# Reshaping a minibinder against a VapC toxin

The binder covers a largely acidic surface on a type II toxin-antitoxin system VapC family toxin from the TACK group of archaea. A glutamate-rich loop runs into a short strand there, beside helices that expose both charged and greasy side chains.

Target sequence: MRILIDTDKLISIEKGEEELPEDECFVSIITVYEFIRGRKDFLKAKKLIEEIAVSLDVDNKVIAKATEIWRTLKKEGQLIDDRDLLIGATAIVYDLHLYTGNKEHFERLQPFGLKLYTPIASQLKPEDENKTSTSTL

Starting binder, 64 residues: QSILERLGTREERKKYRRLIRKALKGEITYEELIKEFKEEFPGFGFDPSIYSNLKALYEFVRNR

Modelled complex:
């Protein structure tokens, strides 16, 4: 499996709160910037990212895909944040599973082919049942 | 150039990621990191740039 790690999960991995996946790991250049911009030691933080994952640019293929999705969502009155759109488009273009704690932010991209990653450790825990477990109806 | 980029196979990168996971979780000292790297990747153990990269990584993790 090929995984695109979003900023919040990259932070959790760096803190040791989440496992670094064994699968091939990627990050958007957007995530690189978001991860390092507030850090005193930002060059060392960038060097850590380079040992964890391959960085992907927001290239012309990603821009074209993001633009197609943006135009569809605009017609439907369902626009999302540009950063979420660009990260989601990156995952779609490169056929990556997005690893994020903000799954609701990306729901509108799933019809366009966005795939989400769930780690094996989380699959063994019952916590994902919150979505429907309380509404028995 | 990162160590990750210098590893040519999926299996080598997988071994390297397991080692990095130990460092991120605080399960390994710098000396242990170097020892395990040399054992897993004996062909790389003489390159000074490897030690520079591993040192920078370890210092970041330790000082976070």

Every structure and outcome here is computed, so a prediction rather than an assay decides how each candidate fares. Each candidate is built from the best design so far and compared with it. Residues belong to the binder unless marked as the target's.

## Helix 1 and the N-terminal loop

All told, the p.Arg21Asn variant is predicted to bind the target much more strongly. In helix 1, arginine forms salt bridges with target Glu19 and Glu22. Asparagine gives these up, hydrogen-bonds to target Glu19, and keeps the bond to the backbone of target Leu20. A compact polar group may fit this loop better. The replacement is carried forward.

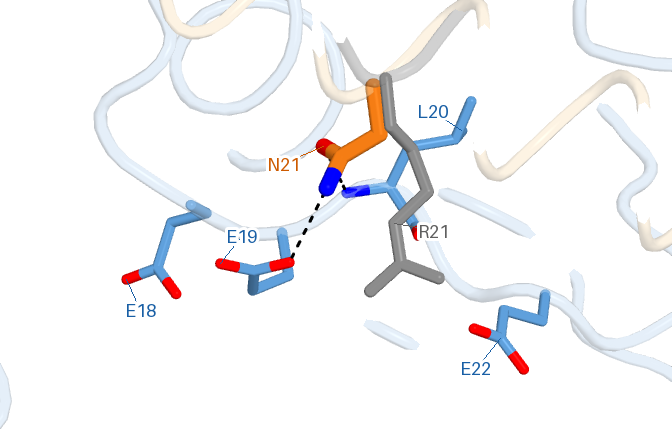
Close-up of p.Arg21Asn near target Glu19, Leu20 and Glu22, with the old side chain gray, the new one orange and target residues blue. Each close-up shows one of several predicted models, with close polar atoms joined by dashes; the discussion ignores those that don't recur across predictions.

The model suggests that p.Ile3Lys leaves affinity far lower than before. Lysine touches target Glu51, but the backbone hydrogen bonds from positions 3 and 4 to that residue disappear, as does Ser2's hold on target Glu50. The added charge apparently cannot make up for an unsettled N-terminal loop.

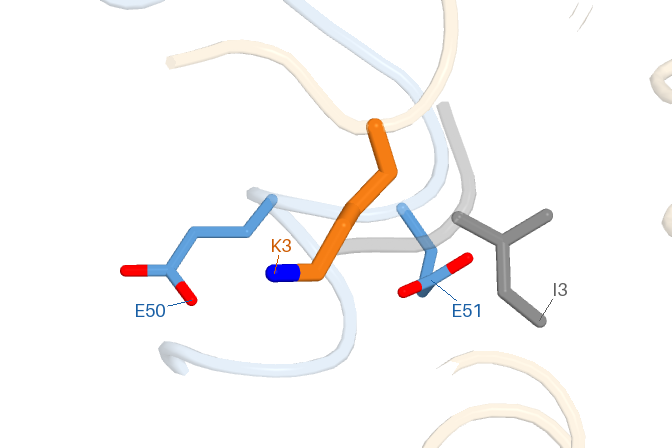
Close-up of p.Ile3Lys beside target Glu50 and Glu51.

For p.Lys25Tyr, the predicted effect on binding is strongly unfavorable. Tyrosine spreads from helix 1 across target Gly16, Glu18 and Glu19 and bonds to the last one's backbone. However, lysine's salt bridge and Asn21's hydrogen bond to target Glu19 both go. Charge pairing seems to matter more here than coverage.

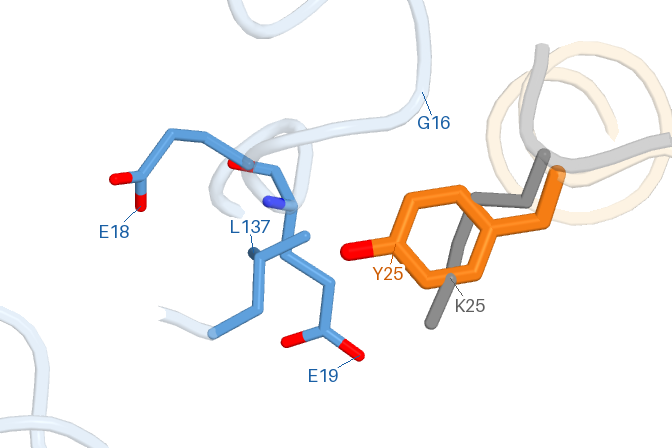
Close-up of p.Lys25Tyr with target Gly16, Glu18 and Glu19.

Computed against the best design so far, p.Lys14Gly + p.Ile20Asp + p.Asn21Tyr + p.Leu24His is strongly negative for binding. No reliable placement emerges. The original helix 1 residues touch target Glu14, Glu19, Leu20, Glu22 and Leu48. Glycine can loosen a helix and aspartate puts charge against a leucine, but neither can be singled out.

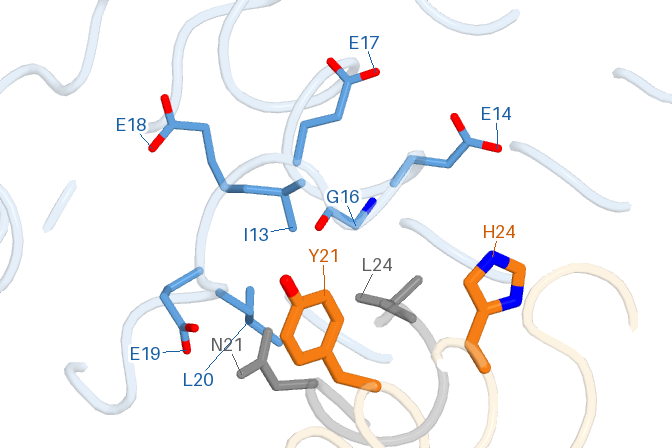
Close-up of p.Leu24His and p.Asn21Tyr, overlaid on the earlier pose, near target Glu14, Glu19 and Leu20.

## The target's acidic loop and adjoining strand

With the best design so far as the baseline, p.Arg13Lys lowers predicted affinity. The salt bridge from this helix 1 position to target Glu24 vanishes, along with Arg17's bridge to the same residue. Lysine keeps the charge, so arginine's reach and broad hydrogen-bonding tip probably matter.

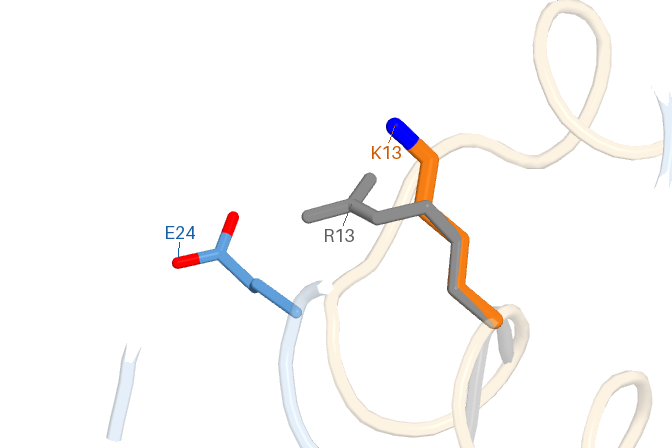
Close-up of p.Arg13Lys and target Glu24.

All told, the p.Arg18Leu variant is expected to bind about as well as before. Leucine still rests against target Glu22, and Lys14, a turn away in helix 1, takes over the lost salt bridge. That handover may explain the tolerance. Arg18 stays.

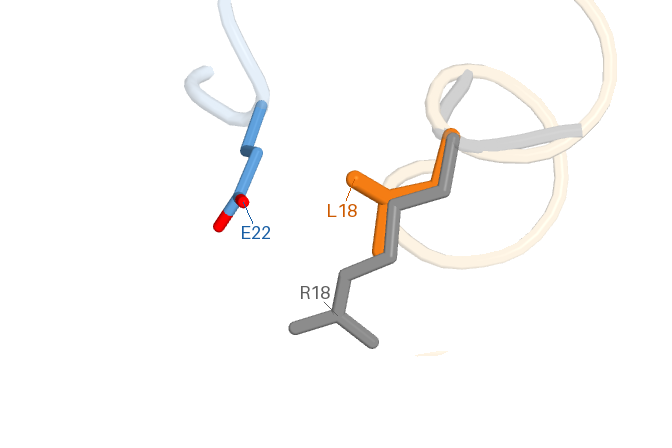
Close-up of p.Arg18Leu and target Glu22.

The model suggests that p.Ile3Arg + p.Arg10Tyr + p.Arg17Asn + p.Ile20Asp leaves affinity far lower. The binder finds no dependable position. The changes remove two helix 1 arginines from target Glu24, put an acid by target Leu20, and alter the loop bonded to target Glu51. Their separate costs are unknown.

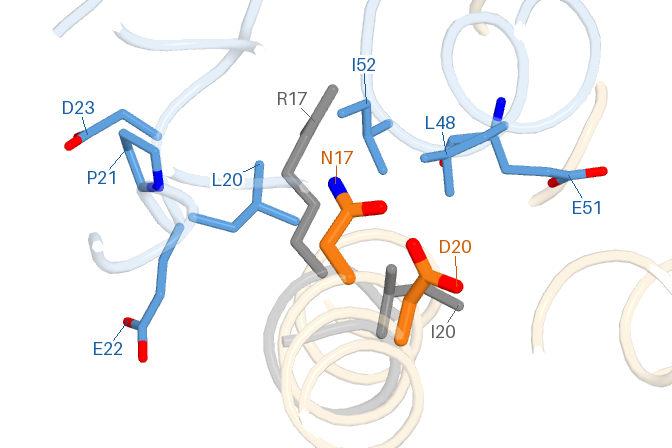
Close-up of p.Arg17Asn and p.Ile20Asp, overlaid on the earlier pose, near target Leu20, Glu22 and Ile52.

For p.Arg17Ile, the predicted effect on binding is unfavorable. Arginine stretches from helix 1 to a salt bridge with target Glu24 and a hydrogen bond with the backbone of target Ile52. Isoleucine retains only contact with target Leu20 and Glu22, and Arg13's bridge fails too. A short, uncharged side chain seems poorly suited here.

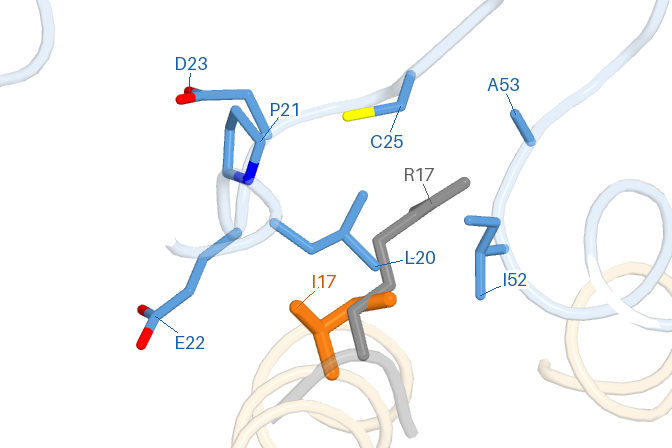
Close-up of p.Arg17Ile among target Leu20, Glu22, Cys25 and Ile52.

## Helix 3 and the charged face of helix 1

Computed against the best design so far, p.Phe60Tyr is positive for binding. The helix 3 ring still lies against target Lys44, Ala45 and Leu48, while tyrosine adds hydrogen bonds to target Glu14 and Arg39. Its hydroxyl probably satisfies the polar edge of this patch, although Leu57 loses its contacts. Tyr60 is carried forward.

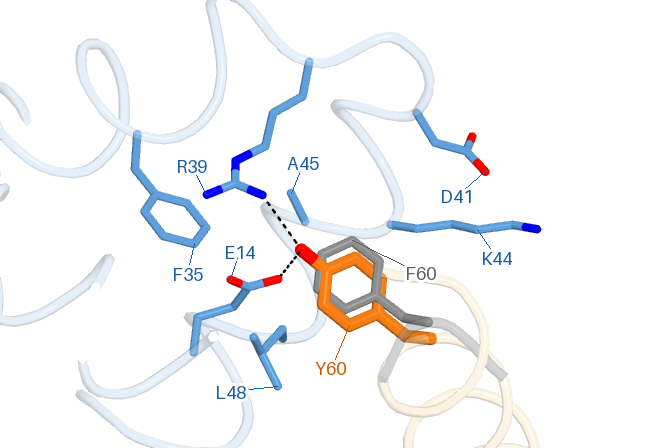
Close-up of p.Phe60Tyr with target Glu14, Arg39, Lys44, Ala45 and Leu48.

With this updated design as the baseline, p.Arg17Ile again lowers predicted affinity. The links to target Glu24 and Ile52 go as before, and Leu4 again loses its backbone bond to target Glu51. The gain in helix 3 does not appear to make Arg17 dispensable.

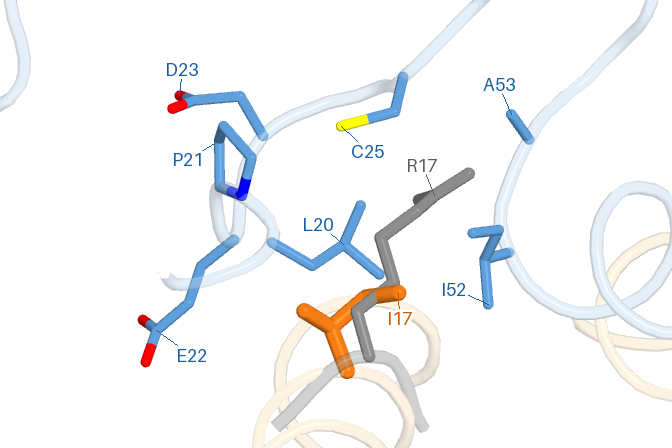
Close-up of p.Arg17Ile near target Leu20, Glu22 and Ile52.

All told, the p.Lys14Arg variant is predicted to bind no differently. Both side chains lean from helix 1 against target Glu22 without a salt bridge, so they seem interchangeable. Lys14 remains for this comparison's successor.

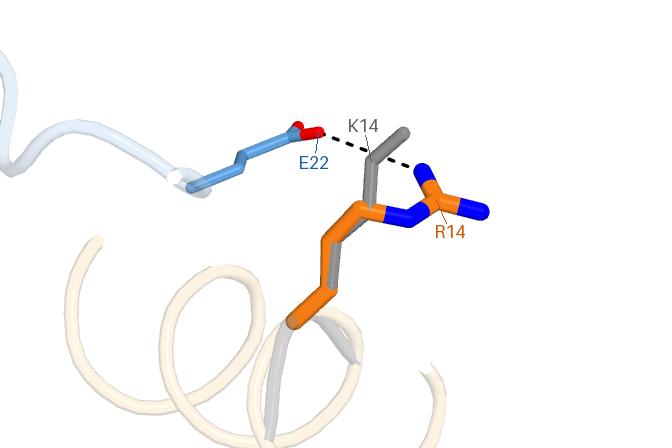
Close-up of p.Lys14Arg and target Glu22.

The model suggests that p.Glu27Arg leaves affinity about where it was. Glutamate, in the loop after helix 1, has no lasting target contact, whereas arginine forms a salt bridge with target Glu19. Lys25 already pairs with that residue, so another partner may add little. The candidate is set aside.

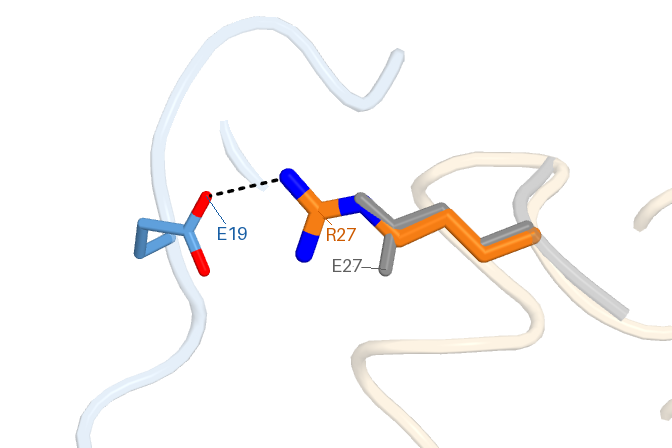
Close-up of p.Glu27Arg and target Glu19.

For p.Arg10Pro + p.Arg17Lys + p.Asn53Thr + p.Arg64Gln, the predicted effect is neutral, and none is adopted. Lys17 loses the bridge to target Glu24 but hydrogen-bonds to the backbones of target Glu22 and Asp23, suggesting that another long, positive residue can serve. Pro10 only grazes target Glu24, Thr53 remains marginal, and C-terminal Gln64 lets go of target Glu14 and Lys15. Gains and losses could be cancelling.

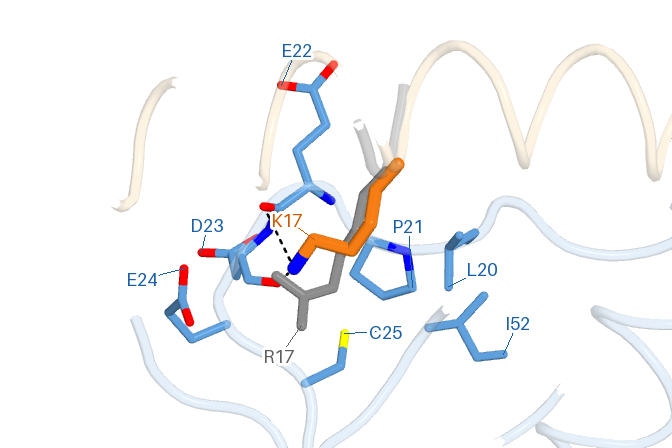
Close-up of p.Arg17Lys with target Leu20, Glu22, Asp23 and Glu24.

## Around the target's Leu48, Glu51 and Ile52

Computed against the best design so far, p.Arg13Tyr + p.Arg17Tyr + p.Lys25Met + p.Tyr60Leu is strongly negative for binding. Tyr17 makes broad contact, including with target Ile52, but the replaced helix 1 residues lose their salt bridges to target Glu19 and Glu24. Leu60 cannot hydrogen-bond to target Glu14 or Arg39. Together, the losses suggest that bulk is a poor substitute for polar pairing.

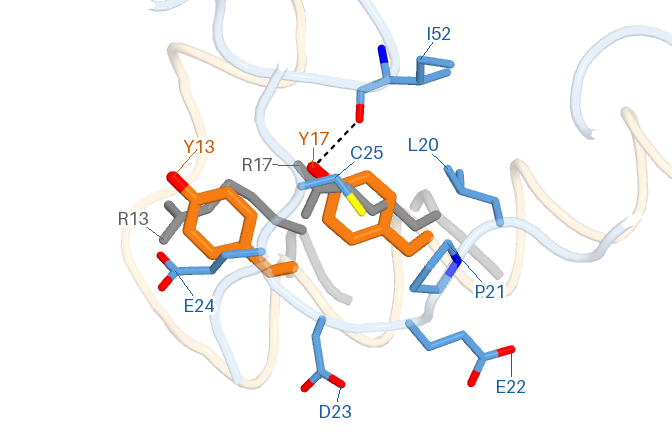
Close-up of p.Arg17Tyr and p.Arg13Tyr with target Leu20, Glu22, Glu24 and Ile52.

With the best design so far as the baseline, p.Lys14Arg + p.Tyr16Trp + p.Leu24Phe + p.Gly45Pro lowers predicted affinity. Arg14 stays against target Glu22, Trp16 bonds to target Glu51's backbone instead of its side chain, and Pro45 sits in a loop without steady contact. Phe24 extends beyond target Glu14 to target Ile13, Leu48 and Ile52, while Tyr60 loses its bond to target Glu14. Crowding is possible, but the cause is not isolated.

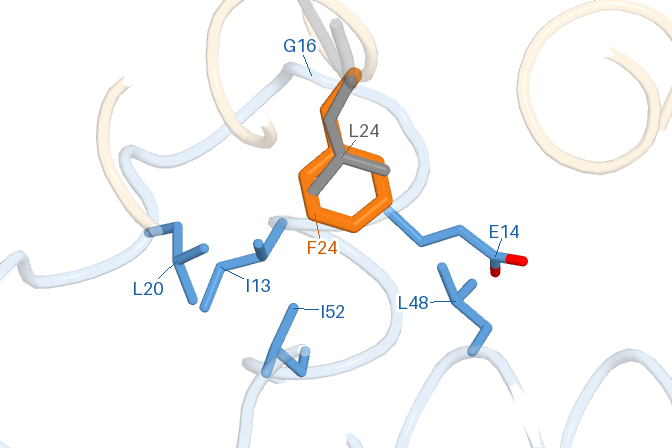
Close-up of p.Leu24Phe among target Ile13, Glu14, Leu48 and Ile52.

All told, the p.Asn53Gln variant is expected to bind much as before. Either amide merely brushes target Glu51 from helix 3, so the extra length probably finds little to engage. Asn53 is retained.

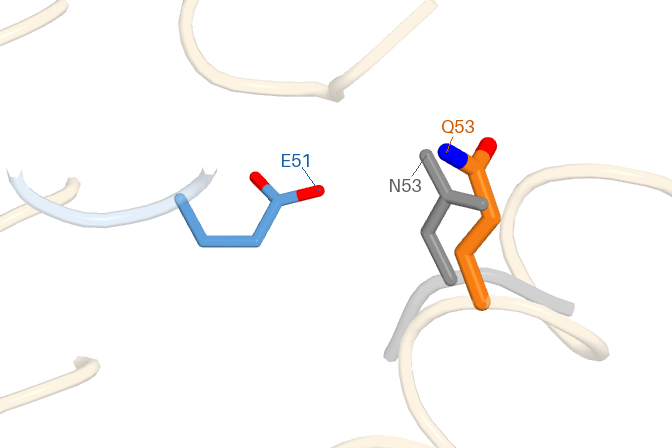
Close-up of p.Asn53Gln and target Glu51.

The model suggests that p.Ser2Thr + p.Arg17Phe + p.Asn21Leu + p.Tyr60Pro leaves affinity far lower. The resulting pose is too uncertain to interpret. The original residues hydrogen-bond to target Glu50, Ile52, Glu19 and Glu14, among others, and proline may also distort helix 3. No single replacement can be blamed.

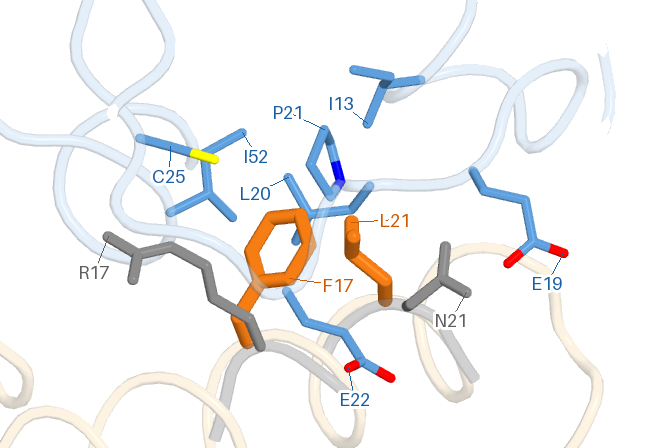
Close-up of p.Arg17Phe and p.Asn21Leu, overlaid on the earlier pose, near target Glu19, Leu20 and Ile52.

For p.Tyr16Asn, the predicted effect on binding is strongly unfavorable. Tyrosine in helix 1 both lies against target Glu51 and hydrogen-bonds to it, whereas with asparagine no convincing complex forms. The small amide probably lacks the reach and surface of an aromatic ring.

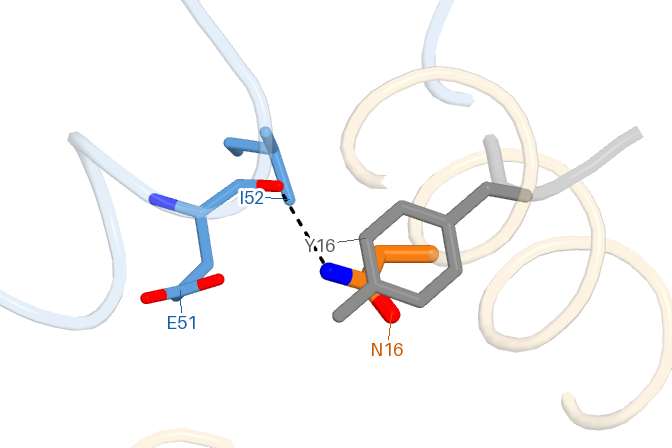
Close-up of p.Tyr16Asn beside target Glu51 and Ile52.

Computed against the best design so far, p.Lys14Arg + p.Tyr16Trp + p.Glu27Arg + p.Leu33Phe is positive for binding, and all four are kept. Trp16 now hydrogen-bonds to both the backbone and side chain of target Glu51. Arg27 pairs with target Glu19, Arg14 rests on target Glu22, and Phe33 in helix 2 makes no steady contact. Both arginines were neutral alone, and tryptophan also appeared in a candidate that lost ground, so the credit belongs to the combination.

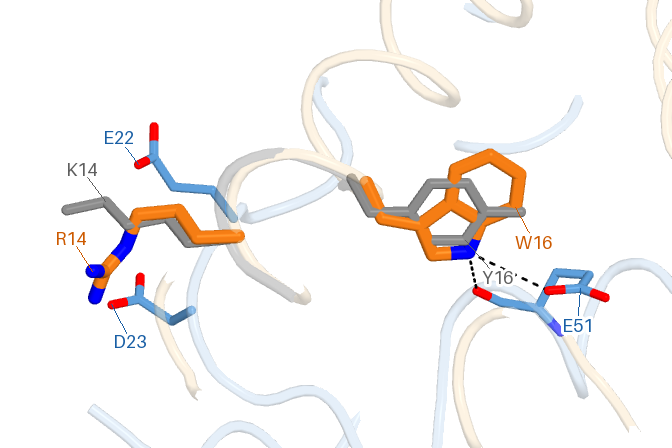
Close-up of p.Tyr16Trp and p.Lys14Arg with target Glu22, Asp23 and Glu51.

## The interface as a whole

The best design overall carries p.Lys14Arg + p.Tyr16Trp + p.Asn21's parent replacement p.Arg21Asn + p.Glu27Arg + p.Leu33Phe + p.Phe60Tyr. It is predicted to bind far more strongly than the starting design, with a confidently modelled interface.

Final binder: QSILERLGTREERRKWRRLINKALKGRITYEEFIKEFKEEFPGFGFDPSIYSNLKALYEYVRNR

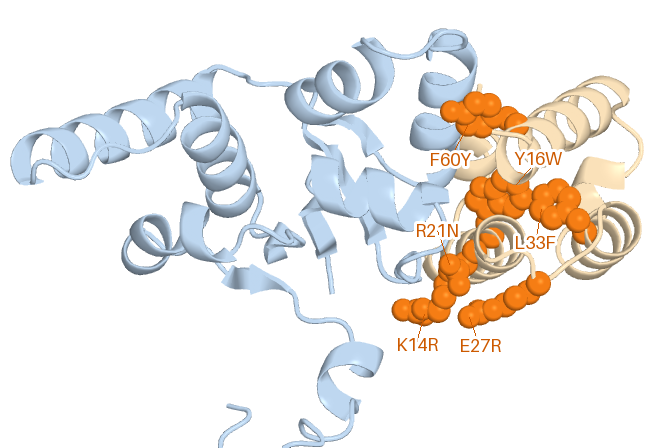
The whole final complex, with the target pale blue, the binder pale orange and side chains that differ from the start as orange spheres.

Along the target's acidic loop and strand, the predictions favor well-placed positive charges: Arg13 toward target Glu24, arginine or possibly lysine at 17, and Lys25 toward target Glu19. Position 21 does better with a compact asparagine that hydrogen-bonds to the loop. Single changes at 14, 18, 27 and 53 make little predicted difference.

Around target Glu51, the predictions favor Ile3 with its loop's backbone bonds intact, and a large aromatic hydrogen-bond donor at 16. At 60 they favor tyrosine, which lies against target Leu48 while bonding to target Glu14 and Arg39. They argue against shrinking position 16, placing lysine at 3 or 13, or trading the charges at 17 and 25 for hydrophobic bulk. Aspartate at 20 is also suspect, though it appears only alongside other replacements.